Biochemist: Let's take a nanobody against a bacterial DUF1273 domain-containing protein and follow the mutations one mutant at a time. Numbering is sequential along each chain, not an antibody scheme.
Target sequence: MVRIGVSGHMNITEPTAVKVYDAVRALLAQHDPNEVVGVSCLARGADSVFARAVLDVGGRLEVVLPSRNYRAVKVKPDHAAEFDALVERAARVRVMDFDDAGRDAYEAANEAVLGSVDRLVAVWDGAAGQSGGTASVVESARARGLPVDVIWPEGAARAAGKKQ
Starting nanobody: QVQLQESGGGLVQAGGSLRLSCVASGRTESPNFMVWFRQAPGKERKFVAAILSGLTMYAESVKGRFTISRDNAKNTVHLQMNSLKPEDTAVYYCHSDYSSDDGDYWGKGTQVTVSS

This is the structural model for those sequences.
């Protein structure tokens, strides 16, 4: 069994999402699909693209939600359909012991992902970001001695608009 | 257009039980995600419990006392409320979003009053 976590940008363009999907599939193809377990928090963008790729190759998906109310208050309508479909196909869903998704809840979810995996896939442009973002998760993974596969295909871009 | 209707509220003594129901109508498919919120006078709505594809989630304050369940045959979600406390007094609302139409659907609410 190989357990692979994901972290990455939420605000990637649709063409970038297609390239990221292809890159994740190529990475997963190095393993027997019966031995692949993907661990994701199912945020839009990287997390969801990774989760879909894991399922499409025949791997198992495990989901980590930061809080008990996460779906109700943090999943926006334009992401809800994909979120719900992925949760339905998940082999396991872990909900962190928080009512609300505050900073501590997100940190606990990130630690739960990193503590349960053999390696991390990071969909990341290499830029420093806010505390608790992709850069911080990559730093934590490397401090734990986890291999990190950074995916940012040529021509990849983040979507305009809100950064958070 | 989806319509949500709550029922089962009322007046009950502390330690008692109530069973709330939320019936969804107006579409052929059942909503996959159903959630209960409650609102005490002068307070914001607070999360109580949710069900998503068999996954159940509960606010810490109700865990072990409340149980959410679904009757798919009747497009109904229930909230079994046991060991009720005066702090549970609120208007209880069911809510859903049908992911494909971006609609926020709320019921009219049902009053739960727990006397000490």
């Amino acid at each position: 069994m190989v357990r692979i976590g994901v972290s990455g940008h939420m605000n990637i363009t649709e063409p970038t999402a297609v390239k990221v999907y292809d890159a994740v599939r190529a990475l997963l193809a190095q393993h027997d699909p019966n031995e692949v377990v993907g661990v994701s928090c199912l945020a839009r963008g990287a997390d969801s693209v990774f989760a879909r790729a894991v399922l499409d190759v025949g791997g198992r998906l495990e989901v980590v939600l930061p809080s008990r109310n996460y779906r109700a208050v943090k999943v926006k309508p334009d992401h809800a359909a994909e979120f719900d479909a992925l949760v339905e196909r998940a082999a396991r869903v872990r909900v962190m012991d928080f009512d609300d998704a505050g900073r501590d809840a997100y940190e606990a979810a990130n630690e739960a992902v990193l503590g349960s995996v053999d390696r991390l896939v990071a969909v990341w442009d290499g830029a420093a970001g806010q505390s608790g973002g992709t850069a911080s998760v990559v730093e934590s993974a490397r401090a734990r001695g986890l291999p990190v596969d950074v995916i940012w295909p040529e021509g990849a871009a983040r979507a305009a608009g809100k950064k958070q | 257009q989806v319509q949500l209707q709550e029922s089962g509220g009322g007046l009950v003594q502390a330690g008692g039980s109530l069973r709330l129901s939320c019936v969804a109508s107006g579409r052929t498919e059942s909503p996959n995600f159903m959630v209960w919120f409650r609102q005490a006078p002068g307070k914001e709505r607070k999360f109580v419990a949710a069900i998503l594809s068999g996954l159940t989630m509960y606010a810490e304050s109700v865990k072990g006392r409340f149980t959410i369940s679904r009757d798919n045959a009747k497009n109904t979600v229930h909230l079994q409320m046991n060991s009720l406390k005066p702090e549970d007094t609120a208007v209880y609302y069911c809510h859903s979003d049908y992911s494909s139409d971006d609609g926020d659907y709320w019921g009219k609410g049902t009053q739960v009053t727990v006397s000490s």
How does the starting design sit?

Structural biologist: Its surface patch on the target is a mix of greasy and charged. On the target side, R68 and N69 lie in a loop, while R71, A72, P77, A80, A81, D84 and V87 lie in helices. From the binder, F33 in CDR1 lies against R71 and A72, and framework F47 covers R68, N69 and A72. In CDR2, L52 sits against D84 and V87, and L55 against V93. Framework E60 forms a salt bridge with R68. In CDR3, D97 forms one with R71, S99 hydrogen-bonds to D84, and D102 rests on P77. Both the structures and the changes in binding we discuss are a computer model's predictions; none of them has been observed in an experiment.

Biochemist: The starting design is the current lead, then. What does L55F+Y58F do, with both mutations in CDR2?

Structural biologist: The mutant scores far below the current lead, which stays. L55 touches V93, and Y58 offers a backbone hydrogen bond to R68. With both changed, the model finds no placement it trusts. The larger ring at 55 may be hard to fit, but the pair can't be separated.

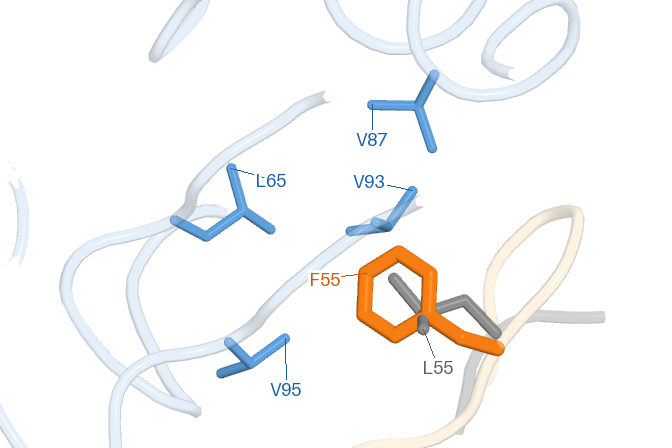
L55F laid onto the earlier design's pose, with the old side chain in gray, the new one in orange and target residues L65, V87, V93 and V95 in blue. Each close-up shows one of several predicted models, with close polar atoms joined by dashes; the text follows the consensus of the predictions, so the two can differ.

Biochemist: Next is S53G+D102Y, one mutation in CDR2 and one in CDR3.

Structural biologist: This mutant scores above the current lead and replaces it. Position 53 grazes the target's E88 both before and after. At 102, the small acid touches P77, while tyrosine covers P77 and D78. A plausible reason is that a broad aromatic ring suits a proline better than a short charged group does, though S53G may contribute too.

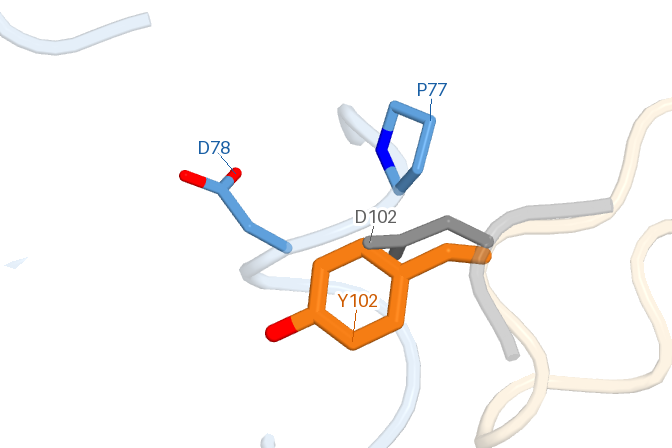
D102Y beside target residues P77 and D78.

Biochemist: From that new lead, how about V35Q in CDR1 with Y102M in CDR3?

Structural biologist: The modelled interaction gets much weaker, so the current lead stays. V35 only brushes A72, and Y102 covers P77 and D78; the mutant has no reliable pose in which to compare them. Methionine is greasy but lacks the aromatic ring, and glutamine puts a polar group near an alanine. Either could hurt.

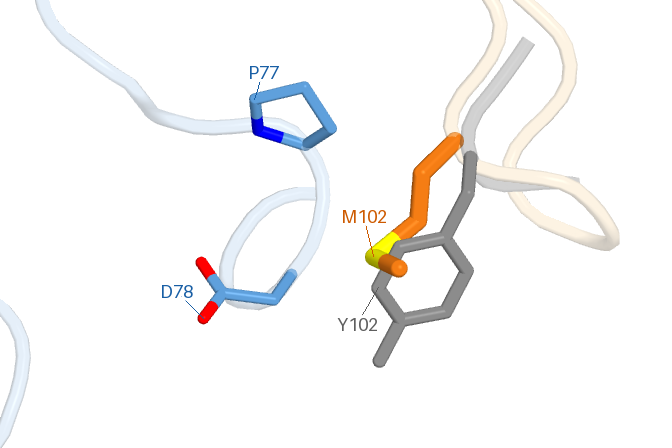
Y102M beside target residues P77 and D78.

Biochemist: And F33Q+S99R, joining CDR1 and CDR3?

Structural biologist: It scores below the current lead, which is kept, but the drop is not among the large ones. Q33 still touches R71 but loses A72. S99 gives up its hydrogen bonds to R71 and D84 and its backbone pairing with A81, while R99 gains a salt bridge with E88. N32 also picks up a hydrogen bond to D84, yet L52 loses V87. The new charge pair probably doesn't repay the lost contacts.

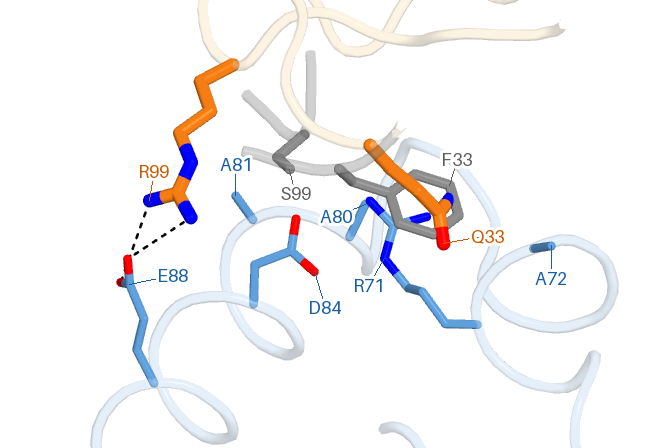
F33Q and S99R near target residues R71, A72, A80, A81, D84 and E88.

Biochemist: What about G53A in CDR2 with D97L in CDR3?

Structural biologist: The mutant falls far below the current lead, so nothing is carried forward. G53 makes only slight contact with E88, whereas D97 holds a salt bridge with the target's R71. Leucine has no charge to offer that arginine, which is a likely reason the model loses a dependable pose, although G53A comes along with it.

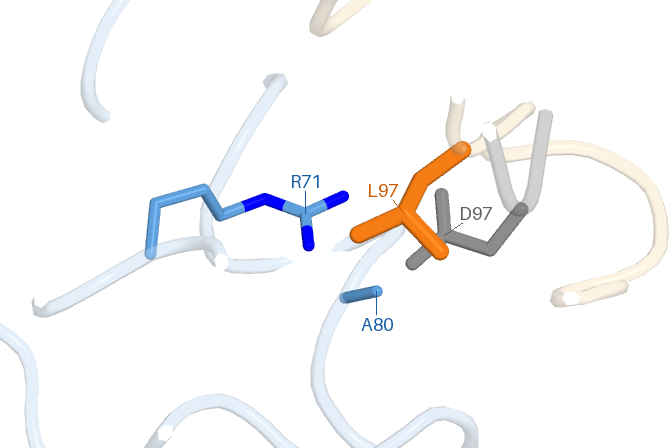
D97L near target residues R71 and A80.

Biochemist: Then L55D in CDR2 with D97S in CDR3?

Structural biologist: The modelled interaction is far weaker, and the current lead stands. L55 rests on V93, and D97 pairs with R71. The mutant puts a charge where a greasy contact was and removes the charge facing the arginine. Both changes run against the local chemistry, and no trustworthy pose comes out.

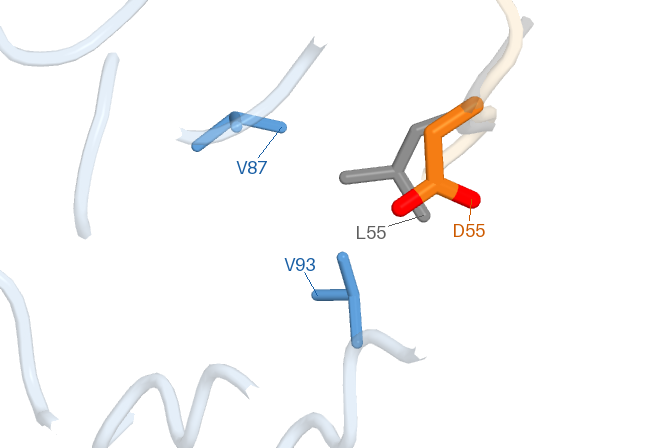
L55D laid onto the earlier design's pose, near target residues V87 and V93.

Biochemist: How does F33Q fare with L52V, a CDR1 mutation with a CDR2 one?

Structural biologist: It scores far below the current lead, which remains. F33 covers R71 and A72, and L52 covers D84 and V87. Glutamine is less greasy and valine is shorter, so the mutant may simply have less to bury. The model no longer settles on a pose.

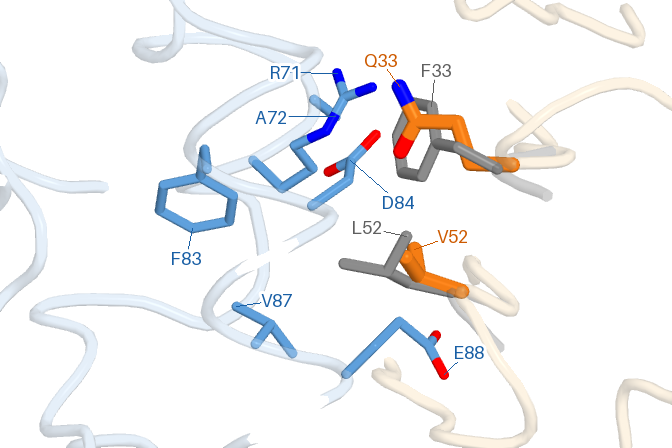
F33Q and L52V laid onto the earlier design's pose, near target residues R71, A72, F83, D84, V87 and E88.

Biochemist: Is F33L+M57E any different? That's CDR1 and CDR2 again.

Structural biologist: This mutant is also far below the current lead, so the lead is unchanged. M57 has only a light touch on R68, and F33 has its usual place on R71 and A72. Glutamate near an arginine sounds favorable on charge, yet no convincing pose appears. Losing the aromatic ring at 33 may outweigh it, but the pairing leaves that open.

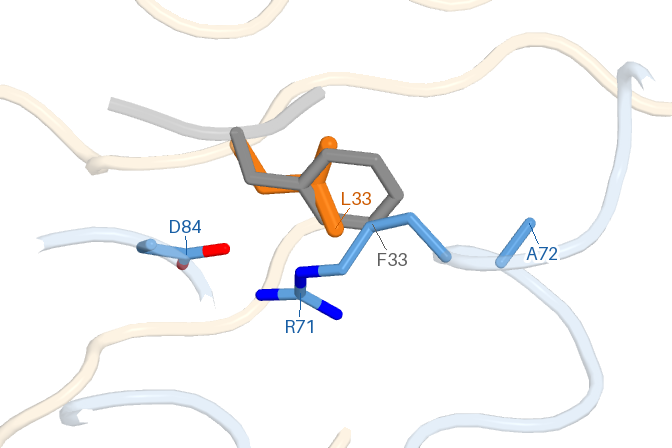
F33L laid onto the earlier design's pose, near target residues R71, A72 and D84.

Biochemist: Now F33A in CDR1 with S100D in CDR3.

Structural biologist: The modelled interaction gets far weaker, and the current lead holds its place. Here the binder is placed differently: A33 touches V95 instead of R71 and A72, and D100 has no lasting contact where S100 had grazed A81. Alanine leaves little side chain to hold the original site, which may be why the pose shifts.

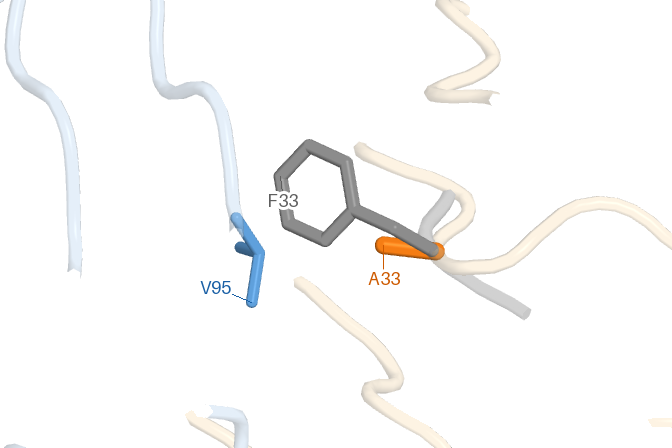
F33A near target residue V95, with the old binder laid onto the new pose.

Biochemist: What happens with L52N in CDR2 and Y102R in CDR3?

Structural biologist: It drops far below the current lead, so neither mutation is kept. L52 meets D84 and V87, while Y102 meets P77 and D78. Asparagine swaps a greasy group for a polar one against V87, and arginine has no aromatic ring for P77, even with D78 nearby. The model can't place the mutant with confidence.

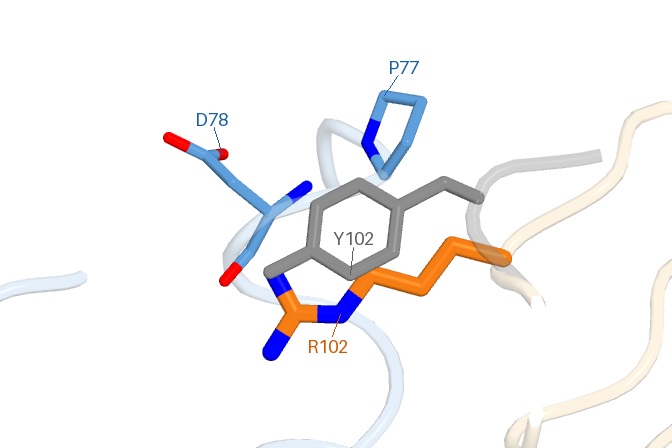
Y102R beside target residues P77 and D78.

Biochemist: And F33L again, this time with D97Q in CDR3?

Structural biologist: Far below the current lead, which stays. Glutamine is polar like aspartate but carries no charge, so it can't keep the salt bridge with R71. Leucine at 33 also gives up the ring against R71 and A72. Either loss could leave the model without a firm pose.

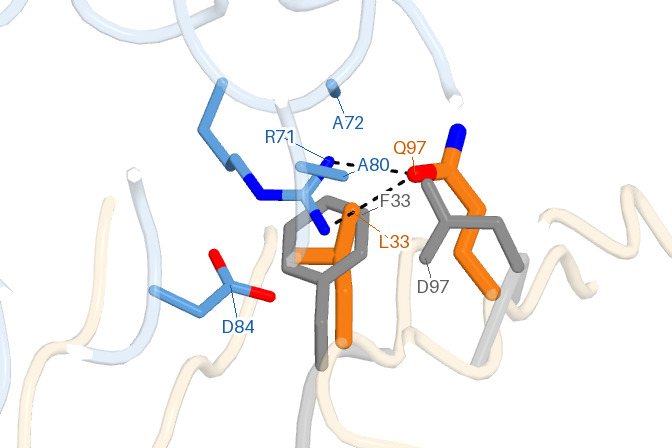
F33L and D97Q near target residues R71, A72, A80 and D84.

Biochemist: How about two tyrosines, G53Y in CDR2 and D97Y in CDR3?

Structural biologist: The mutant scores far below the current lead, so the lead carries on. The binder moves to another part of the target. Y53 lies against K19, D22 and P153, with hydrogen bonds to D22 and E154, and Y97 lies against Y21 and R25. These are real gains in contact, but at a different site and without the D97–R71 salt bridge. The bulk at 53 may also be unwelcome at the original one.

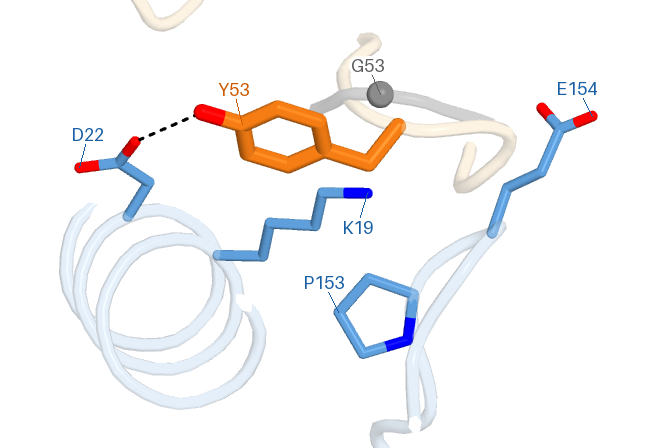
G53Y near target residues K19, D22, P153 and E154, with the old binder laid onto the new pose.

Biochemist: F33W keeps an aromatic ring in CDR1. What if it comes with Y58D in CDR2?

Structural biologist: The modelled interaction is again much weaker, and the current lead is retained. F33 fits against R71 and A72; Y58 lightly touches R68 and D99. Tryptophan may be too large for its spot, and a new acid near D99 could be repelled. With no pose to rely on, the two can't be told apart.

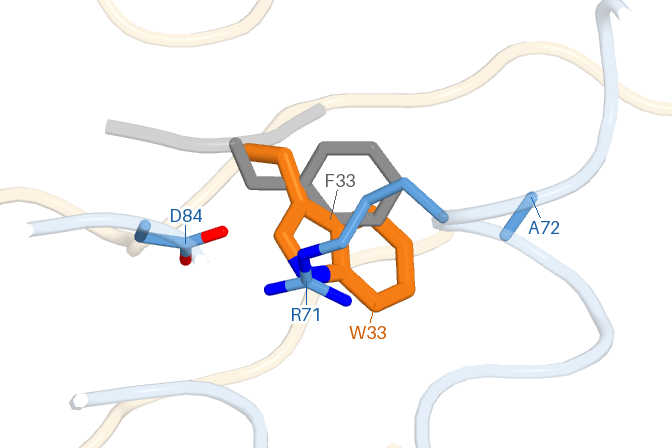
F33W laid onto the earlier design's pose, near target residues R71, A72 and D84.

Biochemist: Consider A59T at the end of CDR2 with S99H in CDR3.

Structural biologist: This one scores about level with the current lead, so the lead isn't replaced. T59 gains a hydrogen bond to D99. H99 keeps one to D84 and lies against A80, A81 and D84, but loses S99's hydrogen bond to R71 and its backbone pairing with A81. The gains and losses seem to cancel.

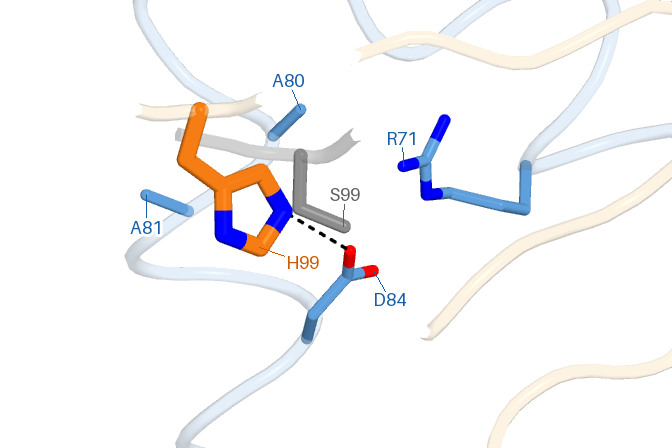
S99H near target residues R71, A80, A81 and D84.

Biochemist: Next, L52F in CDR2 with S100N in CDR3.

Structural biologist: It lands far below the current lead, which is kept. F52 leaves D84 and V87 for R71 and F83, and N100 loses the slight contact S100 had with A81. M57 gains V95, but that doesn't rescue the mutant. The ring is probably too bulky to sit where leucine does.

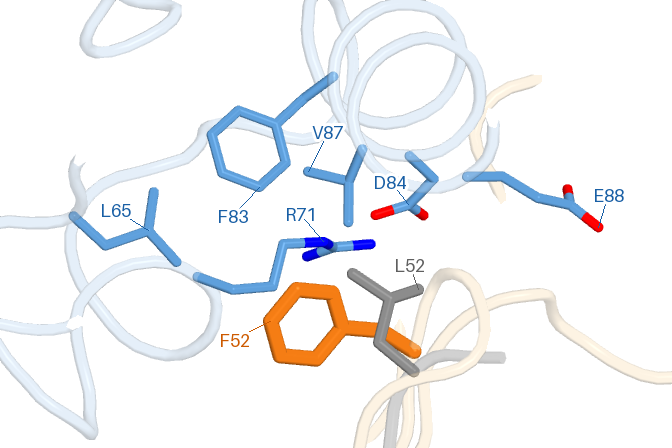
L52F near target residues L65, R71, F83, D84, V87 and E88.

Biochemist: Then F33L with Y102F, a tyrosine losing only its hydroxyl?

Structural biologist: The mutant scores far below the current lead, so the lead stays put. F102 still covers P77 and D78. L33 keeps R71 but loses A72, and L52 loses V87, while N32 gains contact with D84 and V35 with A72. The lost ring at 33 may matter, but these contacts don't fully explain so large a drop.

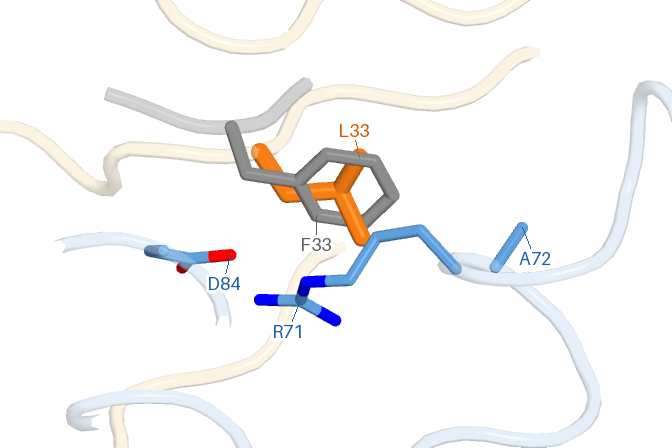
F33L near target residues R71, A72 and D84.

Biochemist: And T56E in CDR2 with D104E in CDR3?

Structural biologist: It scores above the current lead and becomes the new one. Neither T56 nor E56 has a lasting contact with the target. D104 has none either, but E104 reaches P77, probably because glutamate is one carbon longer at the same charge. That is a modest change, and T56E can't be ruled out as a contributor.

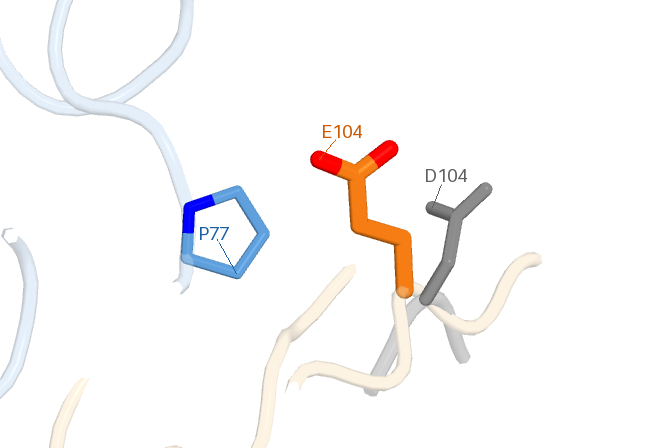
D104E beside target residue P77.

Biochemist: So where does that leave the design?

Structural biologist: The overall best carries S53G+D102Y+T56E+D104E, and it scores far above the starting design.
Final nanobody: QVQLQESGGGLVQAGGSLRLSCVASGRTESPNFMVWFRQAPGKERKFVAAILGGLEMYAESVKGRFTISRDNAKNTVHLQMNSLKPEDTAVYYCHSDYSSDYGEYWGKGTQVTVSS

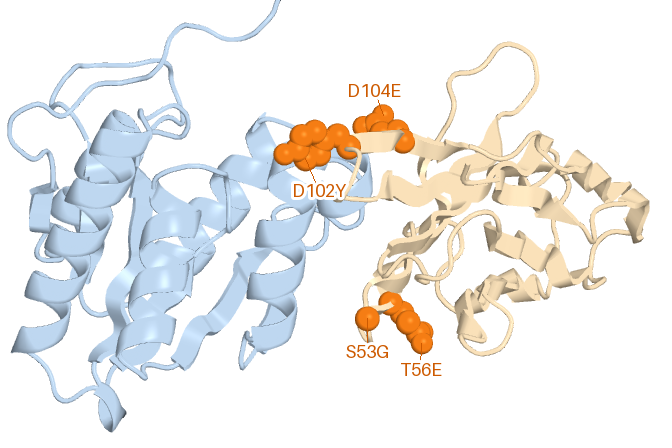
The whole final complex, with the target in pale blue, the binder in pale orange and the side chains that differ from the start as orange spheres.

Biochemist: What does this target want from a binder?

Structural biologist: The predictions favor keeping phenylalanine at 33, against R71 and A72. Glutamine, leucine, alanine and tryptophan all score lower there, though always alongside a second mutation. They favor leucine at 52, for D84 and V87, over valine, asparagine or phenylalanine, and leucine at 55 over phenylalanine or aspartate, with the same doubt.

At 97 they favor an acid facing R71: leucine, serine, glutamine and tyrosine all accompany large losses. E60 makes a similar salt bridge with R68, but it is never varied.

Near P77, they favor tyrosine at 102, with glutamate at 104 reaching the same proline. Methionine, arginine and even phenylalanine at 102 appear only in weaker mutants, each with a partner that could share the blame. Position 99 looks more tolerant, since histidine holds level beside A59T, while arginine sits in a weaker mutant with F33Q.

So avoid trimming or swelling the greasy contacts, and avoid removing the charge that faces R71. Above all, a new contact isn't a gain in itself: several mutants pick some up and are still predicted to bind less well.